Antibody substitutions against a bacterial pyridine nucleotide-disulfide oxidoreductase

The surface we are looking at is made mostly of β-strands, where exposed hydrophobic side chains lie beside a few charged and polar ones. It belongs to a bacterial pyridine nucleotide-disulfide oxidoreductase, and the binder covering it is an antibody Fv. Every structure here is computed, and every statement about binding rests on a prediction rather than a measurement.

Target sequence: MWGTSIIKFFDLTLGRTGLTEQEAKNLQIAYAVETITASDHAGYYPGTEKMDIKLVYHKENNLLLGAQIIGKAGVDKRIDVLATALYNNMTVEQLTDLDLAYAPPYNGVWDPIQQMARKI

Starting antibody: VH: EVQLQQSGPELVKPGASVKMSCKASGYTFTSYDIHWVKQKPGQGLEWIGYINPKDGNTKYNEKFKGKATLTSDKSSSTAYMELSSLASEDSAVYYCARGVGELPFEYWGQGTLVTVSA VL: NIMMTQSPSSLAVSAGEKVTMSCKSSQSLKPFFGNLYNLAWYQQKPGQSPKLLIYWGSRRVSGVPDRFTGSGSGTDFTLTISSVQAEDLAVYYCHQSGSGYTFGGGTKLEIK

Structure prediction before any mutation:
């Protein structure tokens, strides 16, 4: 069930882990989805790139079910964090509690994953 | 610099077979599928099928099952399509294109012209 | 099987004019991601291979001029060229890749 993949398409990186929204729907799971666009790192450092993150989670208990990320930079790091979270049956709420490494060239004060989780 | 280089034009007789090639460079060959597309002169594009070079798995448009056979060779980073029992309706340009999953085809070969003539 | 129907089959316009062409699917296309549909537009200039212009319904490939805009959802998709240039002479194909791989019949654009 924990399928994780990463590919390039032109200058974009596409990562996925777990269930897509359509797969959750086909399995008749009570799911919810949330998406954001976030910067891969602090905007005052050069080379900042945007990424789009979609989480699929169980709407009753917030269990993470899957994720998709599209972006030019930093996708590999984030999809692997989410794959690990899936393996450990984490909830979206628990993602906000992760003590992720921080430095301005590599992320913001809130990593894109945590920005997403806080929105939910 | 992703490139798909296709073999040259073929002039063949009805009933014969032809095997064309699509040599990939500039990326990891086994990480993407190779799709094949037919275009009859002055007409539109028609999807034939794909091959996954990593495991050799194929999928075909039902219309082309029995007509087209897709293979690949990891060591030469080359995909092949063989067309059997050629007839006049098989005269077309055949393209290879790189794909994966539900993504569109971002890189195309230059096409191989097949002409079936008595 | 999802059928893709393009209209018009051909048109001719003067340079600088706006062009809109339609692509309709026989079934609603499922989004790849959010509002990004598995719907692409290809440009094929005379004697050339198809070239991907627009993917996911609305995203421009890097290097494609801003005058090309993809839009639409569900079953109805549109390619718009805001100010046609002489080099836009081509056949334009829509393509869905969510359930099999199906091309539309094409729209031939000519410049008067």
């Amino acid at each position: 069930m924990w399928g994780t993949s990463i590919i390039k398409f032109f200058d974009l990186t596409l990562g996925r882990t777990g269930l897509t929204e359509q797969e959750a729907k086909n399995l008749q799971i009570a799911y919810a989805v949330e998406t954001i666009t976030a910067s891969d790192h602090a905007g005052y450092y050069p080379g900042t790139e945007k990424m789009d993150i979609k989480l699929v989670y169980h709407k009753e208990n917030n269990l993470l079910l899957g994720a998709q990320i599209i972006g030019k930079a930093g996708v590999d790091k984030r999809i692997d964090v989410l794959a690990t979270a899936l393996y450990n049956n984490m909830t979206v709420e628990q993602l906000t509690d992760l003590d992720l490494a921080y430095a301005p060239p590599y992320n913001g004060v809130w990593d894109p994953i945590q920005q997403m989780a806080r929105k939910i | 610099e992703v490139q798909l280089q296709q073999s040259g034009p073929e002039l063949v007789k009805p009933g014969a077979s032809v095997k064309m090639s699509c040599k990939a460079s500039g990326y990891t060959f086994t990480s993407y599928d190779i799709h094949w597309v037919k275009q009859k002169p002055g007409q539109g594009l028609e999807w034939i099928g794909y091959i996954n070079p990593k495991d050799g798995n194929t999928k075909y448009n039902e219309k082309f099952k029995g007509k087209a056979t897709l293979t690949s060779d990891k060591s030469s980073s080359t995909a092949y399509m063989e067309l059997s029992s050629l007839a006049s309706e098989d005269s077309a340009v055949y393209y290879c294109a790189r794909g994966v999953g539900e993504l569109p085809f971002e890189y195309w070969g230059q096409g191989t012209l097949v002409t079936v003539s008595a | 099987n999802i059928m893709m129907t393009q209209s018009p089959s051909s048109l001719a316009v003067s340079a600088g004019e706006k062009v809109t062409m339609s692509c309709k699917s026989s079934q609603s296309l499922k989004p790849f991601f959010g509002n990004l549909y598995n719907l692409a537009w290809y440009q094929q200039k005379p004697g050339q291979s198809p070239k991907l212009l627009i993917y996911w319904g609305s995203r421009r490939v890097s290097g494609v001029p801003d005058r090309f805009t993809g839009s639409g959802s569900g079953t109805d998709f549109t390619l718009t060229i805001s100010s046609v240039q002489a080099e836009d002479l081509a056949v334009y194909y829509c393509h869905q890749s969510g359930s099999g791989y199906t091309f539309g019949g094409g729209t031939k654009l000519e410049i008067k």

Residues are numbered sequentially along each chain, not by an antibody convention. At the start, heavy-chain CDR-H3 lies across target I7, F9, F10 and L14. Light-chain W56 rests on target L12, L14 and I70, while CDR-L1 reaches the region around target D52, K54 and I70. Each candidate is built on the best design so far, which we call the reference, and is compared with it.

1. We begin with light-chain L36D, which ranks about the same as the reference. The leucine, in CDR-L1, only grazes target I70, and the aspartate makes no lasting contact. Light-chain K30 picks up a hydrogen bond to target Q22. There seems to be little to lose at this position, and we keep the starting design.

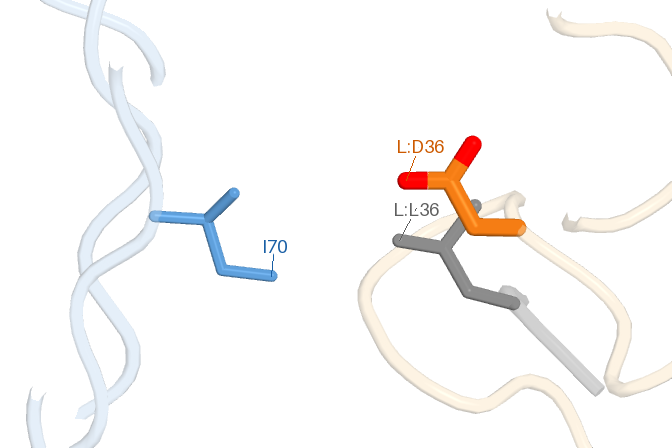
Light-chain L36D near target I70, with the old side chain in gray, the new one in orange and the target in blue. Here and below, any dashes link polar atoms that lie close in one sampled model; a bond that most other predictions lack is treated as absent in the text.

2. Light-chain L36A is computed to be neutral. The alanine falls short of target I70, and the salt bridge from light-chain R59 to target D52 also disappears. Neither contact appears essential, and the reference stands.

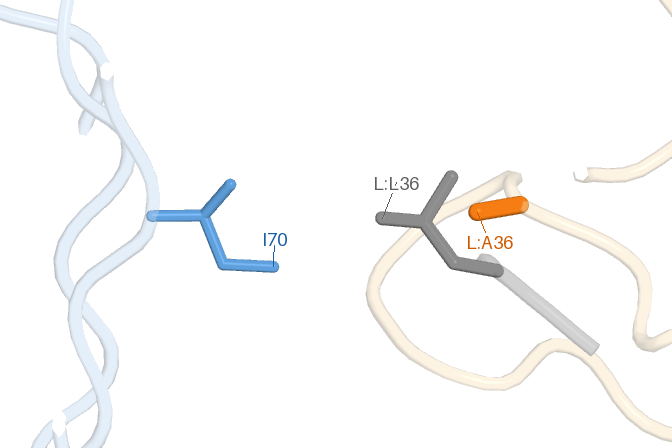
Light-chain L36A beside target I70.

3. This candidate combines light-chain K30F and F33V, and it is predicted to boost binding. Both lie in CDR-L1. The lysine hardly reaches target Q22, whereas the phenylalanine lies against E21, Q22 and K25 on a target helix. These residues are polar, but their carbon stems can support a flat ring. The smaller valine keeps target D52, I53, K54 and I70 while giving up T35 and Q68.

Around them, light-chain P31 gains a backbone hydrogen bond to target K54, and light-chain F32 reaches target T20. Light-chain Y55 leaves target L12, the R59 salt bridge goes, and heavy-chain E102 comes near the like-charged target E23. The loop may simply sit better, though we cannot divide the credit between the substitutions. Both enter the new reference.

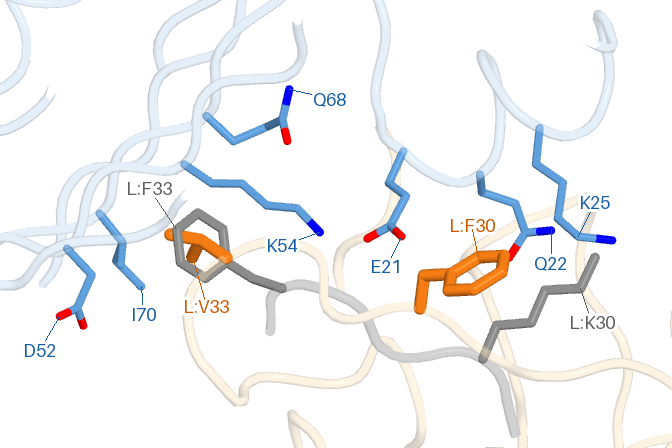
Light-chain K30F and F33V with target E21, Q22, K25, D52, K54, Q68 and I70.

4. With light-chain P31S and S99E together, the design ranks far worse. In the reference, the proline's backbone bonds to target K54, and the CDR-L3 serine sits at the fringe of target Q22 and N26. The candidate has no reliably predicted placement, so we have no new contacts to read. Losing proline may loosen CDR-L1, or the larger, charged glutamate may fit poorly. We cannot tell which, and both are dropped.

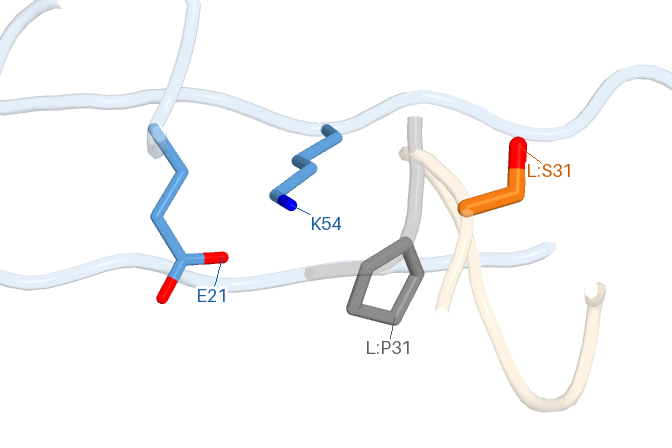
Light-chain P31S with target E21 and K54.

5. Heavy-chain S31L leaves the ranking essentially unchanged. This CDR-H1 serine only brushes target I7, and leucine does no more. The added hydrophobic bulk apparently finds nothing to cover, so we keep serine.

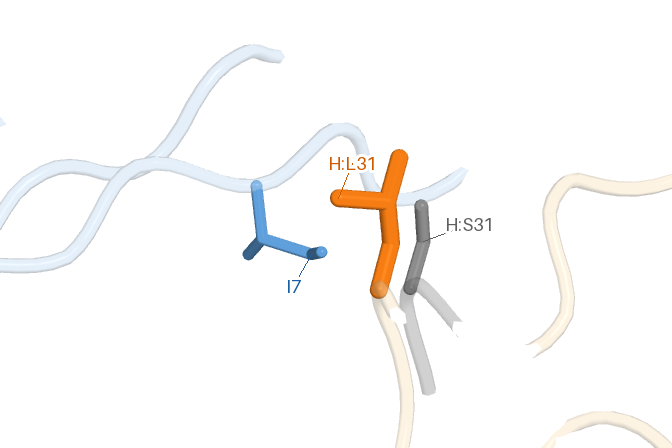
Heavy-chain S31L near target I7.

6. Next door, heavy-chain Y32P ranks level with the reference. The tyrosine touches target I7 and hydrogen-bonds to the backbone of target K8, and proline does neither. That suggests these contacts contribute little. With nothing gained, the tyrosine stays.

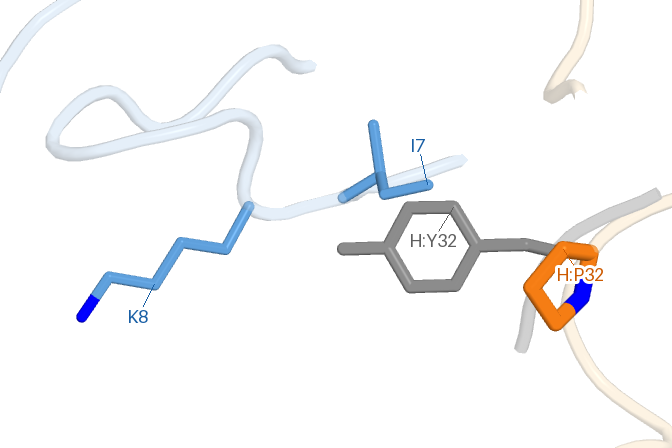
Heavy-chain Y32P with target I7 and K8.

7. The pairing of heavy-chain L103I and light-chain F32K is computed to be unfavorable. In CDR-H3, isoleucine keeps target F9 but trades L14 for I7. In CDR-L1, lysine keeps target L14 but exchanges T20 and Q68 for I70, which light-chain L36 lets go. Heavy-chain E102 also moves away from target E23. Placing a charge against hydrophobic residues is a plausible cost, but the isoleucine could share the blame. Neither is kept.

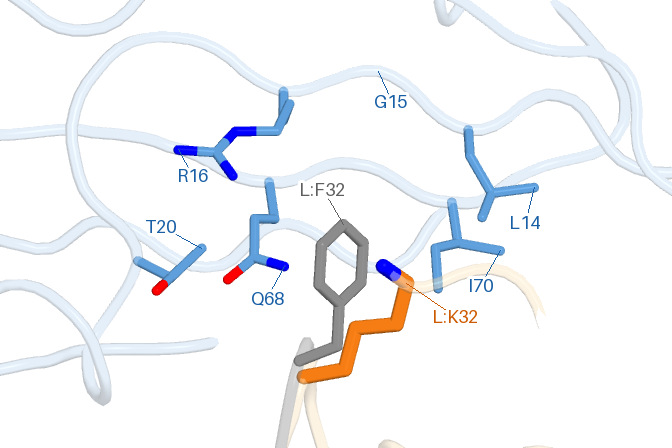
Light-chain F32K among target L14, R16, T20, Q68 and I70.

8. Heavy-chain P104V makes no appreciable difference to predicted binding. Valine meets target F9 just as proline does. Nearby, heavy-chain V100 gains contact with that ring while L103 and E106 lose it, and light-chain L52 leaves target F10. Small gains along CDR-L1 accompany the change. This looks like an even exchange, and we retain proline.

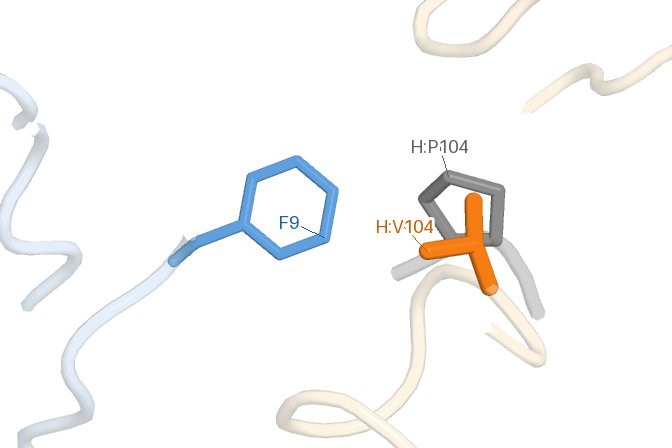
Heavy-chain P104V against target F9.

9. Light-chain F32L ranks alongside the reference. Leucine covers the same target residues, L14, T20 and Q68. Light-chain V33 adds target Q68, and light-chain W56 slips off target L14. A hydrophobic side chain seems sufficient here without being aromatic, but the phenylalanine remains.

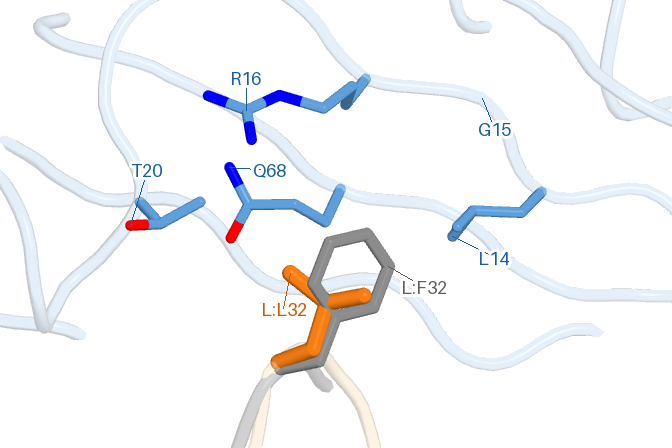
Light-chain F32L with target L14, R16, T20 and Q68.

10. Heavy-chain S31A is predicted to be neutral. The faint contact with target I7 vanishes, which fits a position at the margin. Across the interface, light-chain F32 and V33 reach target R16 and Q68 respectively, with no evident benefit. The reference is unchanged.

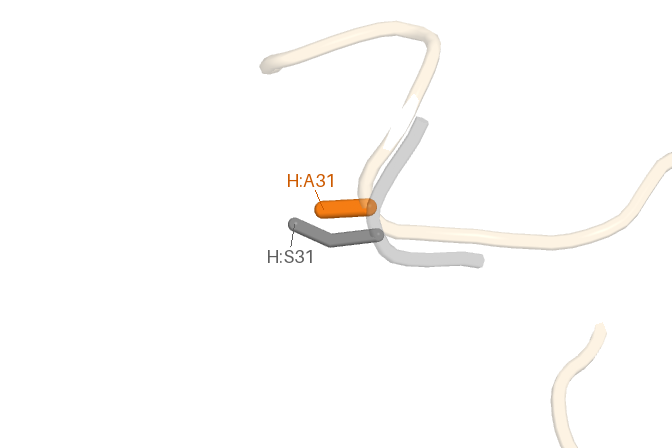
Heavy-chain S31A, with no target residue close enough to be drawn.

11. Light-chain G34D is predicted to diminish binding. The CDR-L1 glycine just skims target T35, while the aspartate brings a negative charge close to target D52. Light-chain F32 shifts from target T20 to I70, and light-chain L36 loses I70. Repulsion is a likely cause, and the loop may also need the backbone freedom of glycine. We discard the substitution.

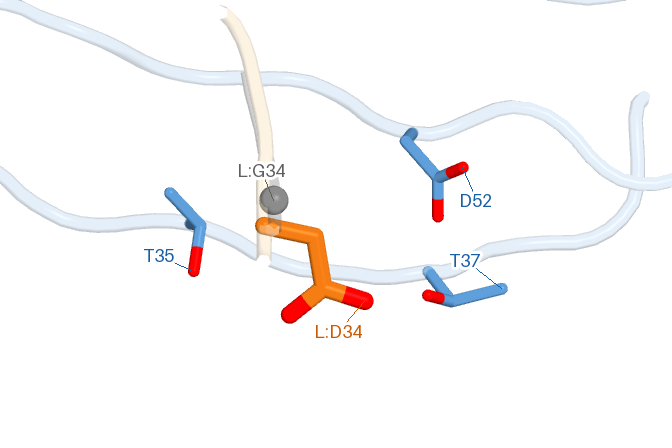
Light-chain G34D near target T35, T37 and D52.

12. Light-chain V33T ranks worse. Threonine has nearly the shape of valine, with a hydroxyl in place of a methyl. It keeps target K54 and I70 but loses D52 and I53, and light-chain F32 and L36 shift as they do in the previous candidate. We infer that this spot prefers a nonpolar side chain, and valine stays.

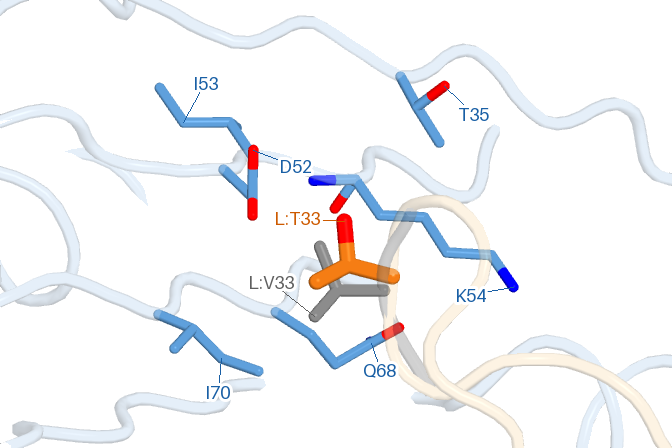
Light-chain V33T among target T35, D52, I53, K54, Q68 and I70.

13. Light-chain W56E is computed to be strongly unfavorable. The CDR-L2 tryptophan spans target F9, L12, L14 and I70, the hydrophobic middle of the site. Glutamate holds none of them, and light-chain L52 loses target F10 as well. A small, charged side chain presumably cannot replace a broad ring on so oily a surface. We keep tryptophan.

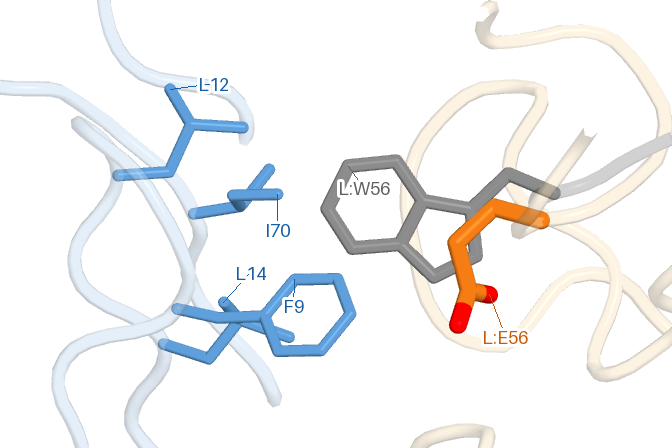
Light-chain W56E facing target F9, L12, L14 and I70.

14. For heavy-chain S31T, the ranking holds steady. Threonine, like serine, only grazes target I7, and light-chain V33 again picks up target Q68. Leucine, alanine and threonine all tell us that this position probably matters little, and serine remains.

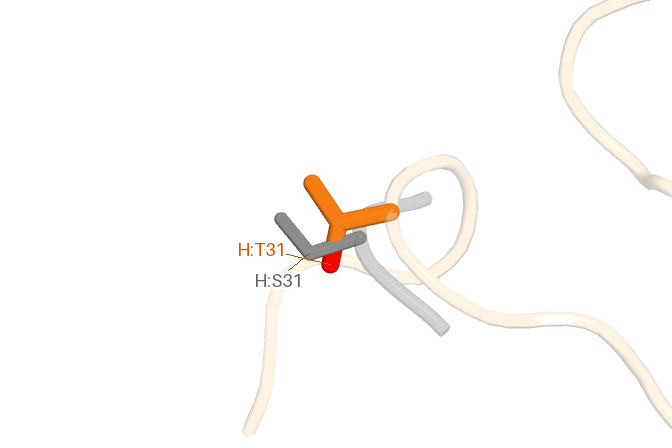
Heavy-chain S31T, with no target residue within drawing range.

15. Heavy-chain E102R ranks no better and no worse. The CDR-H3 glutamate sits near the negative target E23. Arginine turns that into a salt bridge, but now lies near the positive target R16. Heavy-chain Y32 loses its hydrogen bond and light-chain L52 leaves target F10, while light-chain S28 and V33 gain contacts. With both charges nearby, a reversal may just swap one repulsion for another. We stay with glutamate.

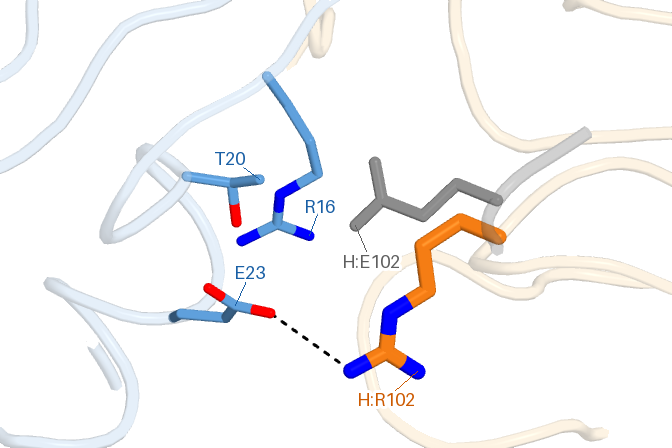
Heavy-chain E102R with target R16, T20 and E23.

16. Heavy-chain E106W is computed to be favorable. Both side chains lie against target F9 and F10, so the partners are the same and the chemistry differs. A large aromatic ring should suit those phenylalanines better than a carboxylate, which gives up water to sit there. Heavy-chain Y32 loses target I7 and K8, and heavy-chain P104 leaves F9. Light-chain S28 gains a backbone hydrogen bond to target Q22, and light-chain F32 and V33 reach R16 and Q68. Those gains also occur in neutral candidates, which points to the tryptophan itself. This becomes the reference.

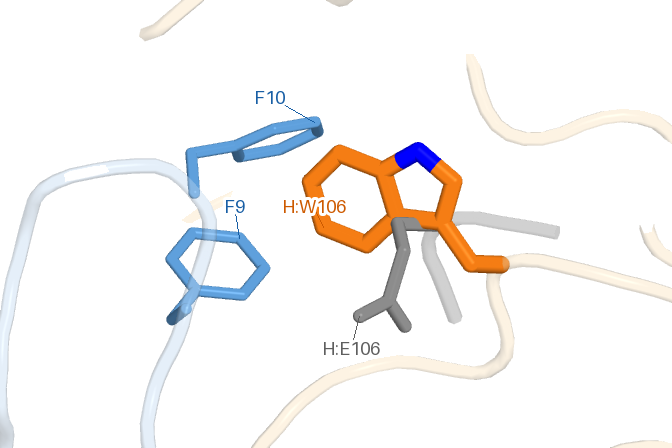
Heavy-chain E106W against target F9 and F10.

17. Light-chain N38L ranks better. Neither asparagine nor leucine at this CDR-L1 position makes a persistent contact with the target. Elsewhere, heavy-chain E102 moves onto target L14 and away from E23, heavy-chain V100 leaves target I7, and light-chain L36 leaves target I70. Leucine might adjust how the loops sit together, but the contacts do not settle the cause. We carry it forward.

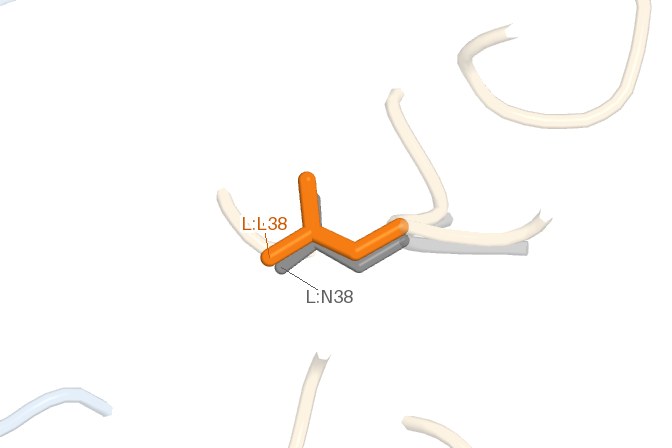
Light-chain N38L, with no target residue near enough to appear.

That brings us to the best design overall. It carries light-chain K30F, F33V and N38L with heavy-chain E106W, ranks far better than the start, and has a confidently predicted interface.

Final antibody: VH: EVQLQQSGPELVKPGASVKMSCKASGYTFTSYDIHWVKQKPGQGLEWIGYINPKDGNTKYNEKFKGKATLTSDKSSSTAYMELSSLASEDSAVYYCARGVGELPFWYWGQGTLVTVSA VL: NIMMTQSPSSLAVSAGEKVTMSCKSSQSLFPFVGNLYLLAWYQQKPGQSPKLLIYWGSRRVSGVPDRFTGSGSGTDFTLTISSVQAEDLAVYYCHQSGSGYTFGGGTKLEIK

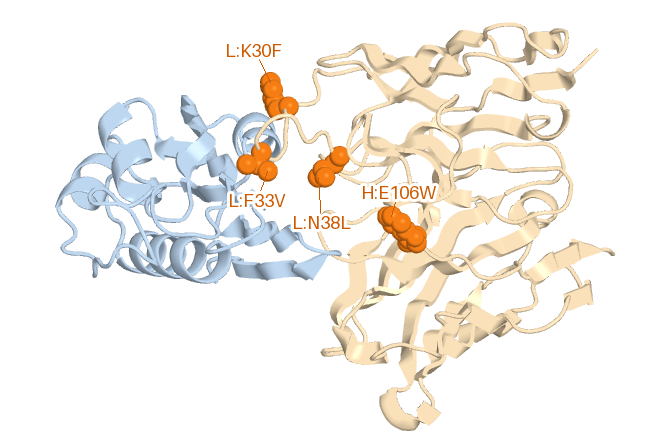
The final complex, with the target in pale blue, the antibody in pale orange and the side chains that differ from the start as orange spheres.

So what does this target want? The predictions favor broad aromatic cover over its hydrophobic patch: tryptophan at light-chain 56 on target F9, L12, L14 and I70, and tryptophan at heavy-chain 106 on target F9 and F10. Heavy-chain L103 and light-chain Y55 add to the cover of F9.

In light-chain CDR-L1, they favor phenylalanine at 30 against the target helix together with nonpolar valine at 33 by target I53 and I70. Position 32 takes phenylalanine or leucine, glycine is preferred to aspartate at 34, and leucine at 38 appears to help indirectly. Light-chain P31 and S99, which hydrogen-bond to target K54 and N26 in the final model, are safest left alone, although they are only tested as a pair.

The predictions argue against charge on the hydrophobic patch, a hydroxyl at light-chain 33, and an acidic side chain beside target D52. They show little to gain from the substitutions tried at heavy-chain 31, 32, 102 and 104 or at light-chain 36.